User: The target is the archaeal small ribosomal subunit protein uS4.

Target sequence: MGAPKRNRRKYDKPKDIWNLARIKADNALIAEYGLANMHELWKVQSEISRLRGNVRVLLSGSSSHDTSDKIIARMVKFGILENGATLEKVLDITPNAFLERRLQTVVFKKGLARTIKQARQLITHGFIAVNMKRVSIPGYMVTTAEDDKISYYKPIDINVNVKQPEAAKPESAEQEKAQPAEEAVAQ

Starting minibinder: QSAPEIMDEFYARLKEGAEQGADMEAFVDRLTAETEREIRAGGNLETLREFSEFVSFLRREAAQ

Structure prediction before any mutation:
């Protein structure tokens, strides 16, 4: 018998099930974060839904402290929650919080790419390294420990950024490469 | 036809129905059944599973 005398189950009102505002919001997230398709967004939203379900079970007194600690630690590891966050804070996590930690987003926001679409191209073409290793997956989830270790994988002679500091090390002493590579990173 | 392509096409059709003021519950039921029949006819059970999970997810989100 429904404890919810709440009549939200006047649910045969069809307008709130599949409305244009939600569809537009999903498409806006795809555009904002440069996702390739709805499948990529669905993976993020589905993971959040699964996470919230697990948390609700834990909060209702199914008390695996080990599991609770692992969930919080993982969210802190990726910078989605702050150190010391409680399990209840996980229920407030939005898709934006996860999408901000995609390598594509981090590359764009660190200025290694001029647009979110360029960031995706750089990653898929193998120009981006995380911790000195090439990563070609735009959806790679960047940890807080990796934030400062995102760089170009190889010397890039494209002028997508301002003139690189000449101390950027790739034998810039060579000289005539003041402007050598014409293969713009924006390919 | 891959699962991402099917899902994008499905979502585009949802947008069209919503813009046209369709009875969305009935429209989504029909579109889902048509799409599942097409996937099943192609024999791709993994794509069928992914698509069914996607639709179930959308229905749960819409119910909130």

Every structure and every verdict on binding here comes from prediction rather than measurement.

The first design is p.Lys15Ile + p.Glu50Gln. Binder Lys15 rests against target Ile23, and Glu50 forms a salt bridge with target Lys43. What happens?

Model: It is a predicted gain and becomes the baseline. Ile15 keeps the Ile23 contact, Gln50 hydrogen-bonds to target His39, and binder Glu19 gains a salt bridge with target Lys24. Removing a positive charge near Lys24 may help, though neither substitution is tested alone.

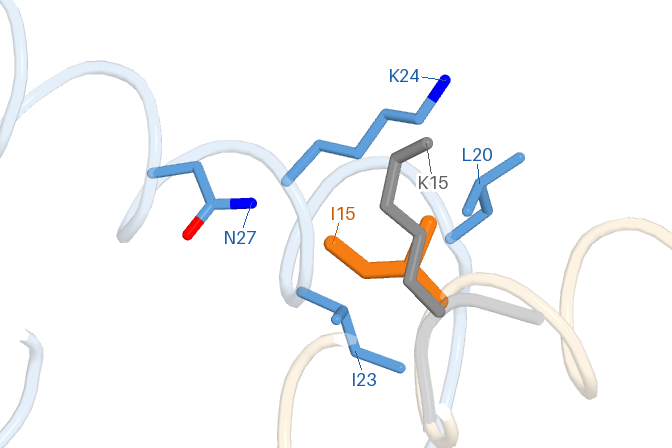
Binder p.Lys15Ile near target Ile23 and Lys24, with the old side chain gray, the new one orange and target residues blue. Dashes in these pictures mark polar contacts in a single prediction; the text goes by what most predictions agree on, which may be fewer bonds.

User: Next is p.Glu9Arg + p.Ile15Gln. Glu9 has no stable target contact, while Ile15 touches target Ile23.

Model: Predicted affinity is higher, so both carry forward. Arg9 stays off the interface and the Glu19 salt bridge disappears, but Gln15 adds a hydrogen bond to target Asn27 while retaining Ile23. Its amide plausibly suits this partly polar patch.

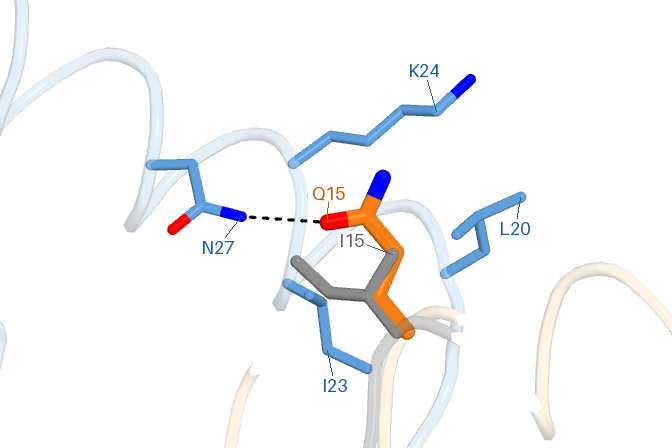
Binder p.Ile15Gln beside target Ile23 and Asn27.

User: What about p.Asp8Ser + p.Ala63Lys? Asp8 contacts target Asn37 and hydrogen-bonds to the backbone of target Met38; Ala63 has no lasting partner.

Model: The pair is predicted to weaken binding, and the baseline stays. Ser8 only grazes those residues and Lys63 engages nothing, although binder Leu14 reaches target Ile23. Serine is probably too short to keep the backbone bond.

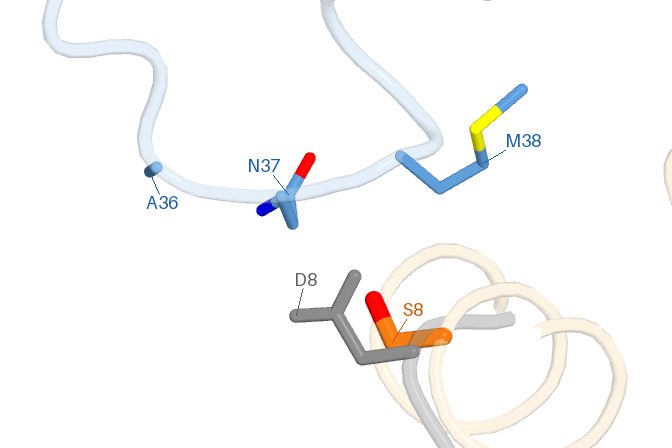
Binder p.Asp8Ser beside target Asn37 and Met38.

User: And p.Ile6Val + p.Gln20Ala + p.Gln50Glu? Of these, only Gln50 consistently meets the target, hydrogen-bonding to His39.

Model: This brings a predicted gain and a new baseline. Glu50 keeps that bond, Val6 and Ala20 remain outside the interface, and binder Glu61 gains a salt bridge with target Arg22. That pairing may contribute, but no single substitution can be credited.

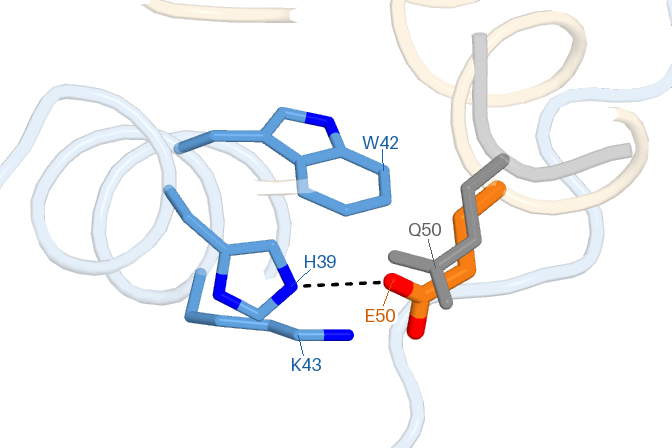
Binder p.Gln50Glu with target His39, Trp42 and Lys43.

User: How does p.Pro4Asn + p.Arg60Glu fare? Pro4 lies against target His39; Arg60 has no regular contact.

Model: Predicted affinity is far lower, so neither is kept. Asn4 touches target Asn37 and hydrogen-bonds to His39, while binder Glu50 loses its own bond to His39. Glu60 finds no partner. Asparagine may compete for the histidine, or proline may better shape the start of the first helix.

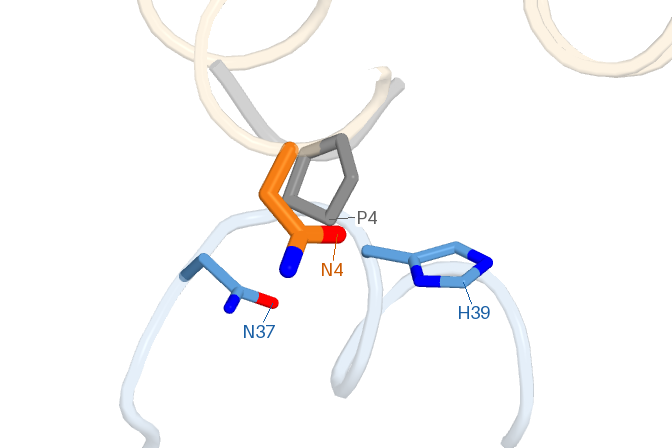
Binder p.Pro4Asn near target Asn37 and His39.

User: Consider p.Tyr11Phe + p.Leu14Ala. Tyr11 sits against target Ile23, Asp26 and Met38, hydrogen-bonding to Asp26. Leu14 touches target Trp18.

Model: A large predicted loss leaves the baseline in place. Phe11 keeps its neighbors and adds target Trp18 and Asn27, but lacks the hydroxyl that bonds to Asp26. Ala14 merely brushes Ile23, and binder Phe10 now meets Trp18. The missing bond, the lost leucine bulk or both could be responsible.

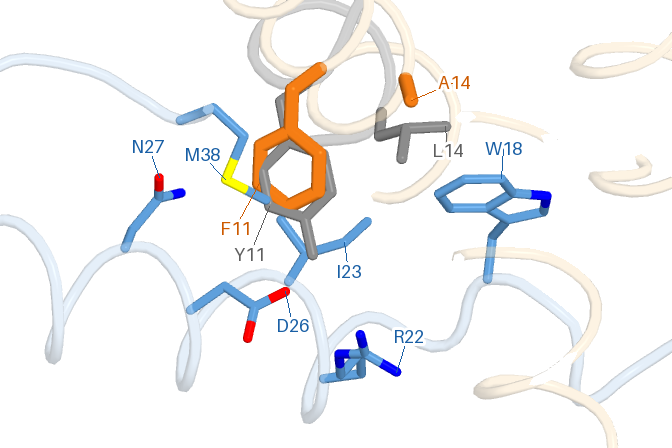
Binder p.Tyr11Phe + p.Leu14Ala among target Trp18, Ile23, Asp26 and Met38.

User: Next comes p.Ala18Tyr + p.Glu25Arg + p.Arg59Pro. Ala18 contacts target Leu20, Glu25 skims target Lys13, Asp16 and Trp18, and Arg59 grazes Trp18.

Model: These are predicted to weaken binding greatly and are dropped. The binder has no reliable placement, so its new contacts are unknown. Proline may disrupt the third helix, and tyrosine may crowd Leu20.

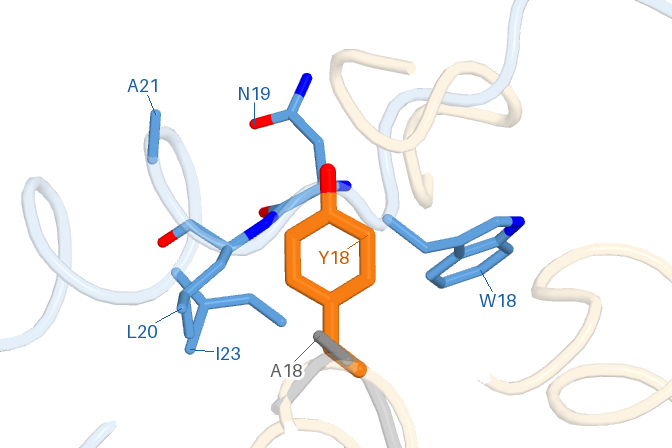
Binder p.Ala18Tyr overlaid on the baseline pose, near target Trp18, Leu20 and Ile23.

User: What of p.Asp8Tyr + p.Val28Tyr + p.Phe57Thr? Asp8 meets target Asn37 and Met38, Val28 meets target Trp18, and Phe57 lies along target Trp42, Gln45 and Ser46.

Model: The predicted loss is large, and the baseline holds. The modelled complex is too uncertain to explain it. Plausibly, the tyrosines fit poorly where smaller residues sat, and threonine cannot replace a broad aromatic face.

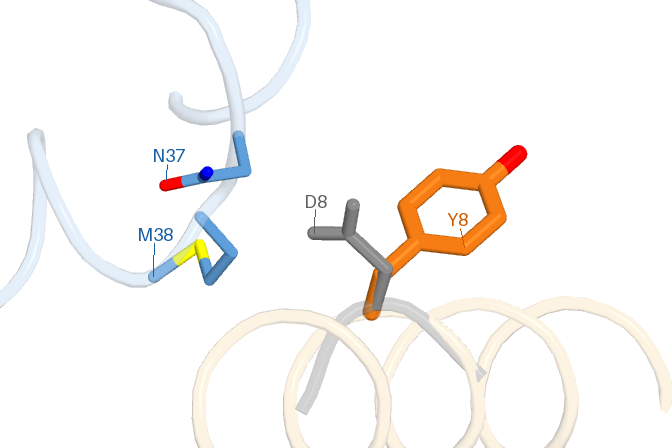
Binder p.Asp8Tyr overlaid on the baseline pose, beside target Asn37 and Met38.

User: And p.Leu14Ile + p.Gln15His + p.Arg60Trp? Leu14 touches target Trp18, Gln15 engages target Ile23 and Asn27, and Arg60 lacks a stable partner.

Model: Predicted affinity is much lower, so the design is set aside. Yet Ile14 touches Trp18 and Ile23, His15 preserves glutamine's contacts and hydrogen bond, and binder Trp60 and Phe57 reach target Ser49. These contacts do not explain the result.

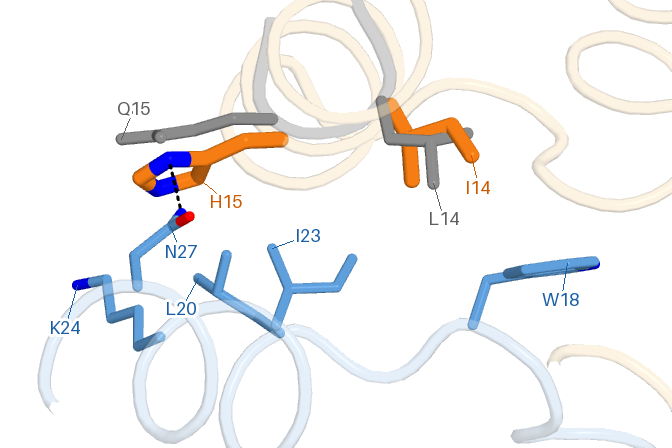
Binder p.Leu14Ile + p.Gln15His near target Trp18, Ile23 and Asn27, with the old binder overlaid on the new pose.

User: How about p.Gln15Trp + p.Glu50His + p.Phe54Val? Gln15 hydrogen-bonds to target Asn27 and Glu50 to target His39, while Phe54 nestles against target Met38 and Trp42.

Model: It is a large predicted loss, and nothing carries forward. No dependable binding arrangement emerges. Valine might leave a hydrophobic gap, while the other substitutions could disturb hydrogen bonding.

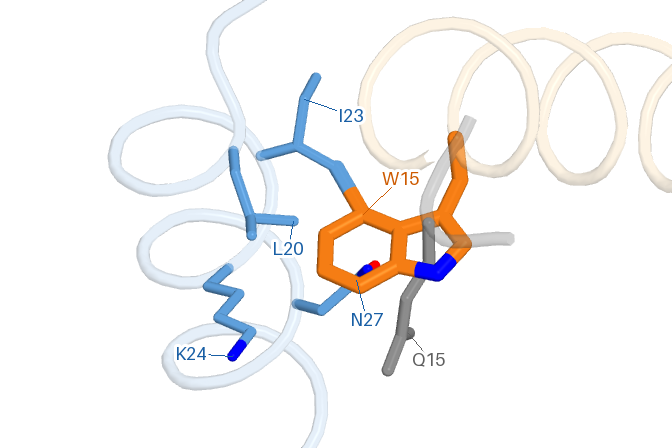
Binder p.Gln15Trp beside target Ile23, Lys24 and Asn27.

User: Next is p.Pro4His + p.Ala62Tyr. Pro4 touches target His39, and Ala62 touches target Ile17.

Model: Together they are predicted to weaken binding sharply, so the baseline stands. His4 contacts target Asn37 and His39. Tyr62 meets target Ile17, Trp18 and Arg22, hydrogen-bonding to Asp26 and, through its backbone, to Arg22. Further packing appears elsewhere, so the contacts offer little explanation. Losing proline may matter, as both designs replacing it suffer, but neither isolates it.

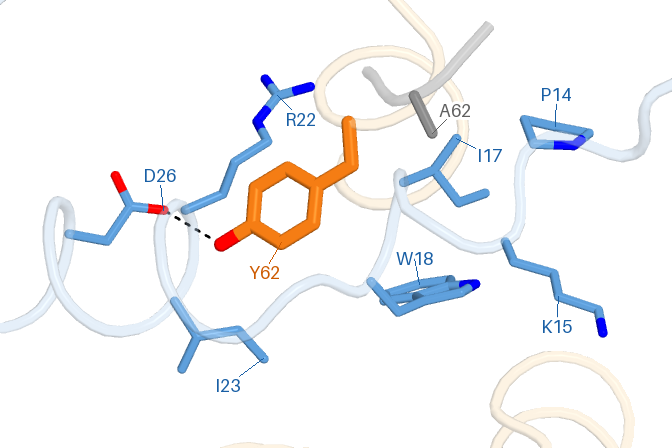
Binder p.Ala62Tyr among target Ile17, Trp18, Arg22 and Asp26.

User: What follows from p.Gln15Phe + p.Glu19Trp + p.Met24Ala? Gln15 engages target Ile23 and Asn27, Glu19 rests on target Leu20, and Met24 on target Trp18.

Model: Predicted affinity is far lower, and all three are discarded. The binder's position is unresolved. Alanine may leave Trp18 less covered, and the new aromatic rings may crowd the target helix.

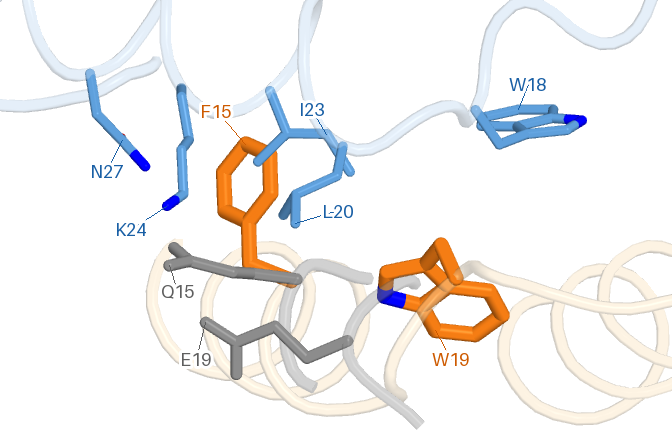
Binder p.Gln15Phe + p.Glu19Trp overlaid on the baseline pose, near target Leu20, Ile23 and Asn27.

User: And p.Glu19Phe + p.Glu61Leu? Glu19 touches target Leu20, and Glu61 forms the salt bridge with target Arg22.

Model: The baseline remains, as this is a steep predicted loss with no trustworthy pose. Leucine cannot form that salt bridge, and removing negative charges may reduce attraction to the target's basic residues.

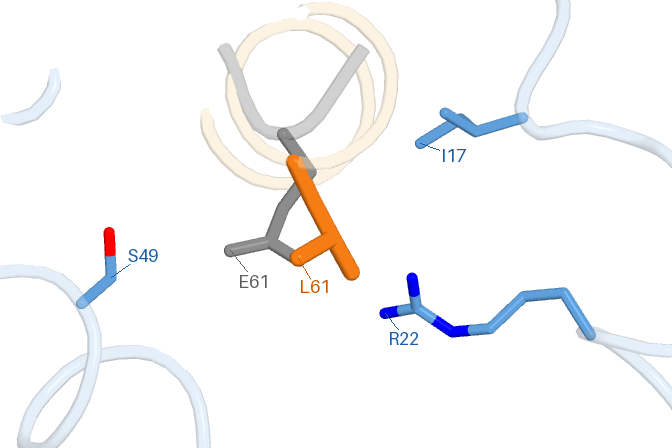
Binder p.Glu61Leu overlaid on the baseline pose, near target Ile17, Arg22 and Ser49.

User: Consider p.Glu53Ala + p.Phe54Val. Both original residues lie against target Trp42, and Phe54 also meets target Met38.

Model: This is predicted to weaken binding severely and is not kept. New contacts cannot be assigned reliably, but shrinking both side chains probably strips packing from Trp42.

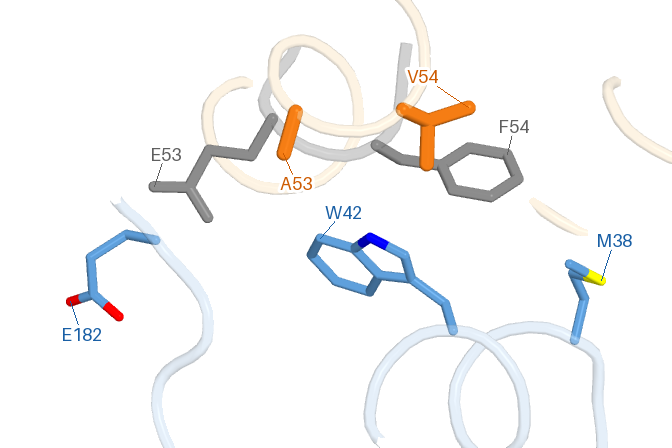
Binder p.Glu53Ala + p.Phe54Val overlaid on the baseline pose, beside target Met38 and Trp42.

User: What about p.Gln15Leu + p.Ala62Ser? Gln15 contacts target Ile23 and bonds to Asn27; Ala62 touches target Ile17.

Model: Predicted affinity is essentially unchanged, and the baseline is retained. Leu15 loses the Asn27 bond but lies against target Ile23 and Lys24. Ser62 keeps the Ile17 contact and hydrogen-bonds to that residue's backbone. These changes may offset each other, or the Asn27 bond may matter little.

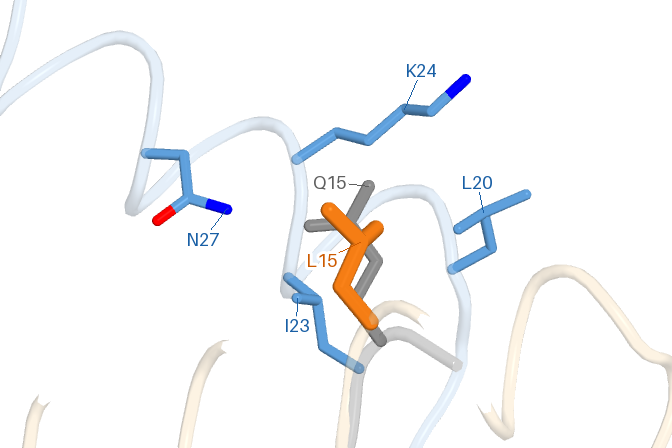
Binder p.Gln15Leu beside target Ile23, Lys24 and Asn27.

User: Which design is best overall, and what does this target want?

Model: The best carries p.Ile6Val + p.Glu9Arg + p.Lys15Gln + p.Gln20Ala, with position 50 back to glutamate. Its interface is confidently modelled, and its predicted affinity is far higher than the starting design's.

Final sequence: QSAPEVMDRFYARLQEGAEAGADMEAFVDRLTAETEREIRAGGNLETLREFSEFVSFLRREAAQ

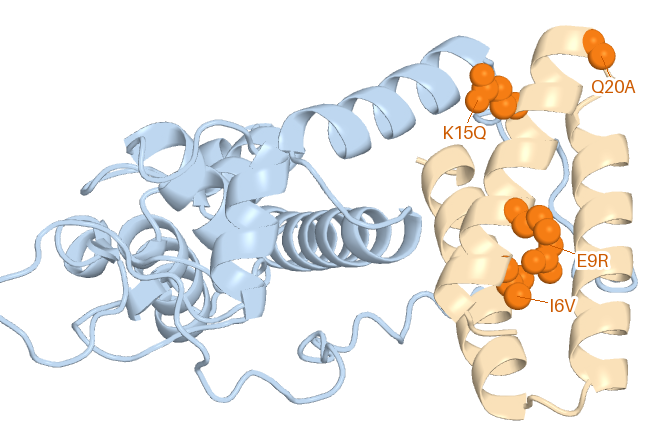
The final complex, with the target pale blue, the binder pale orange and side chains differing from the start as orange spheres.

The predictions favor hydrophobic cover for the target's tryptophans: binder Leu14, Met24, Val28 and Leu58 around Trp18, and binder Met7, Phe54 and Phe57, joined by Glu53, around Trp42. They also favor specific polar partners: binder Asp8 for the target's Met38 backbone, Tyr11 for target Asp26, Glu50 for target His39 and Glu61 for target Arg22. Binder position 15 suits glutamine against target Ile23 and Asn27, though leucine is tolerated alongside Ser62.

Because the substitutions come in groups, individual preferences remain inferences. Within that limit, the predictions favor keeping binder Pro4 and small residues at 18 and 62, and avoiding proline in the third helix, smaller side chains around the tryptophans, and bulky aromatics at the interface's edges, even when they add contacts.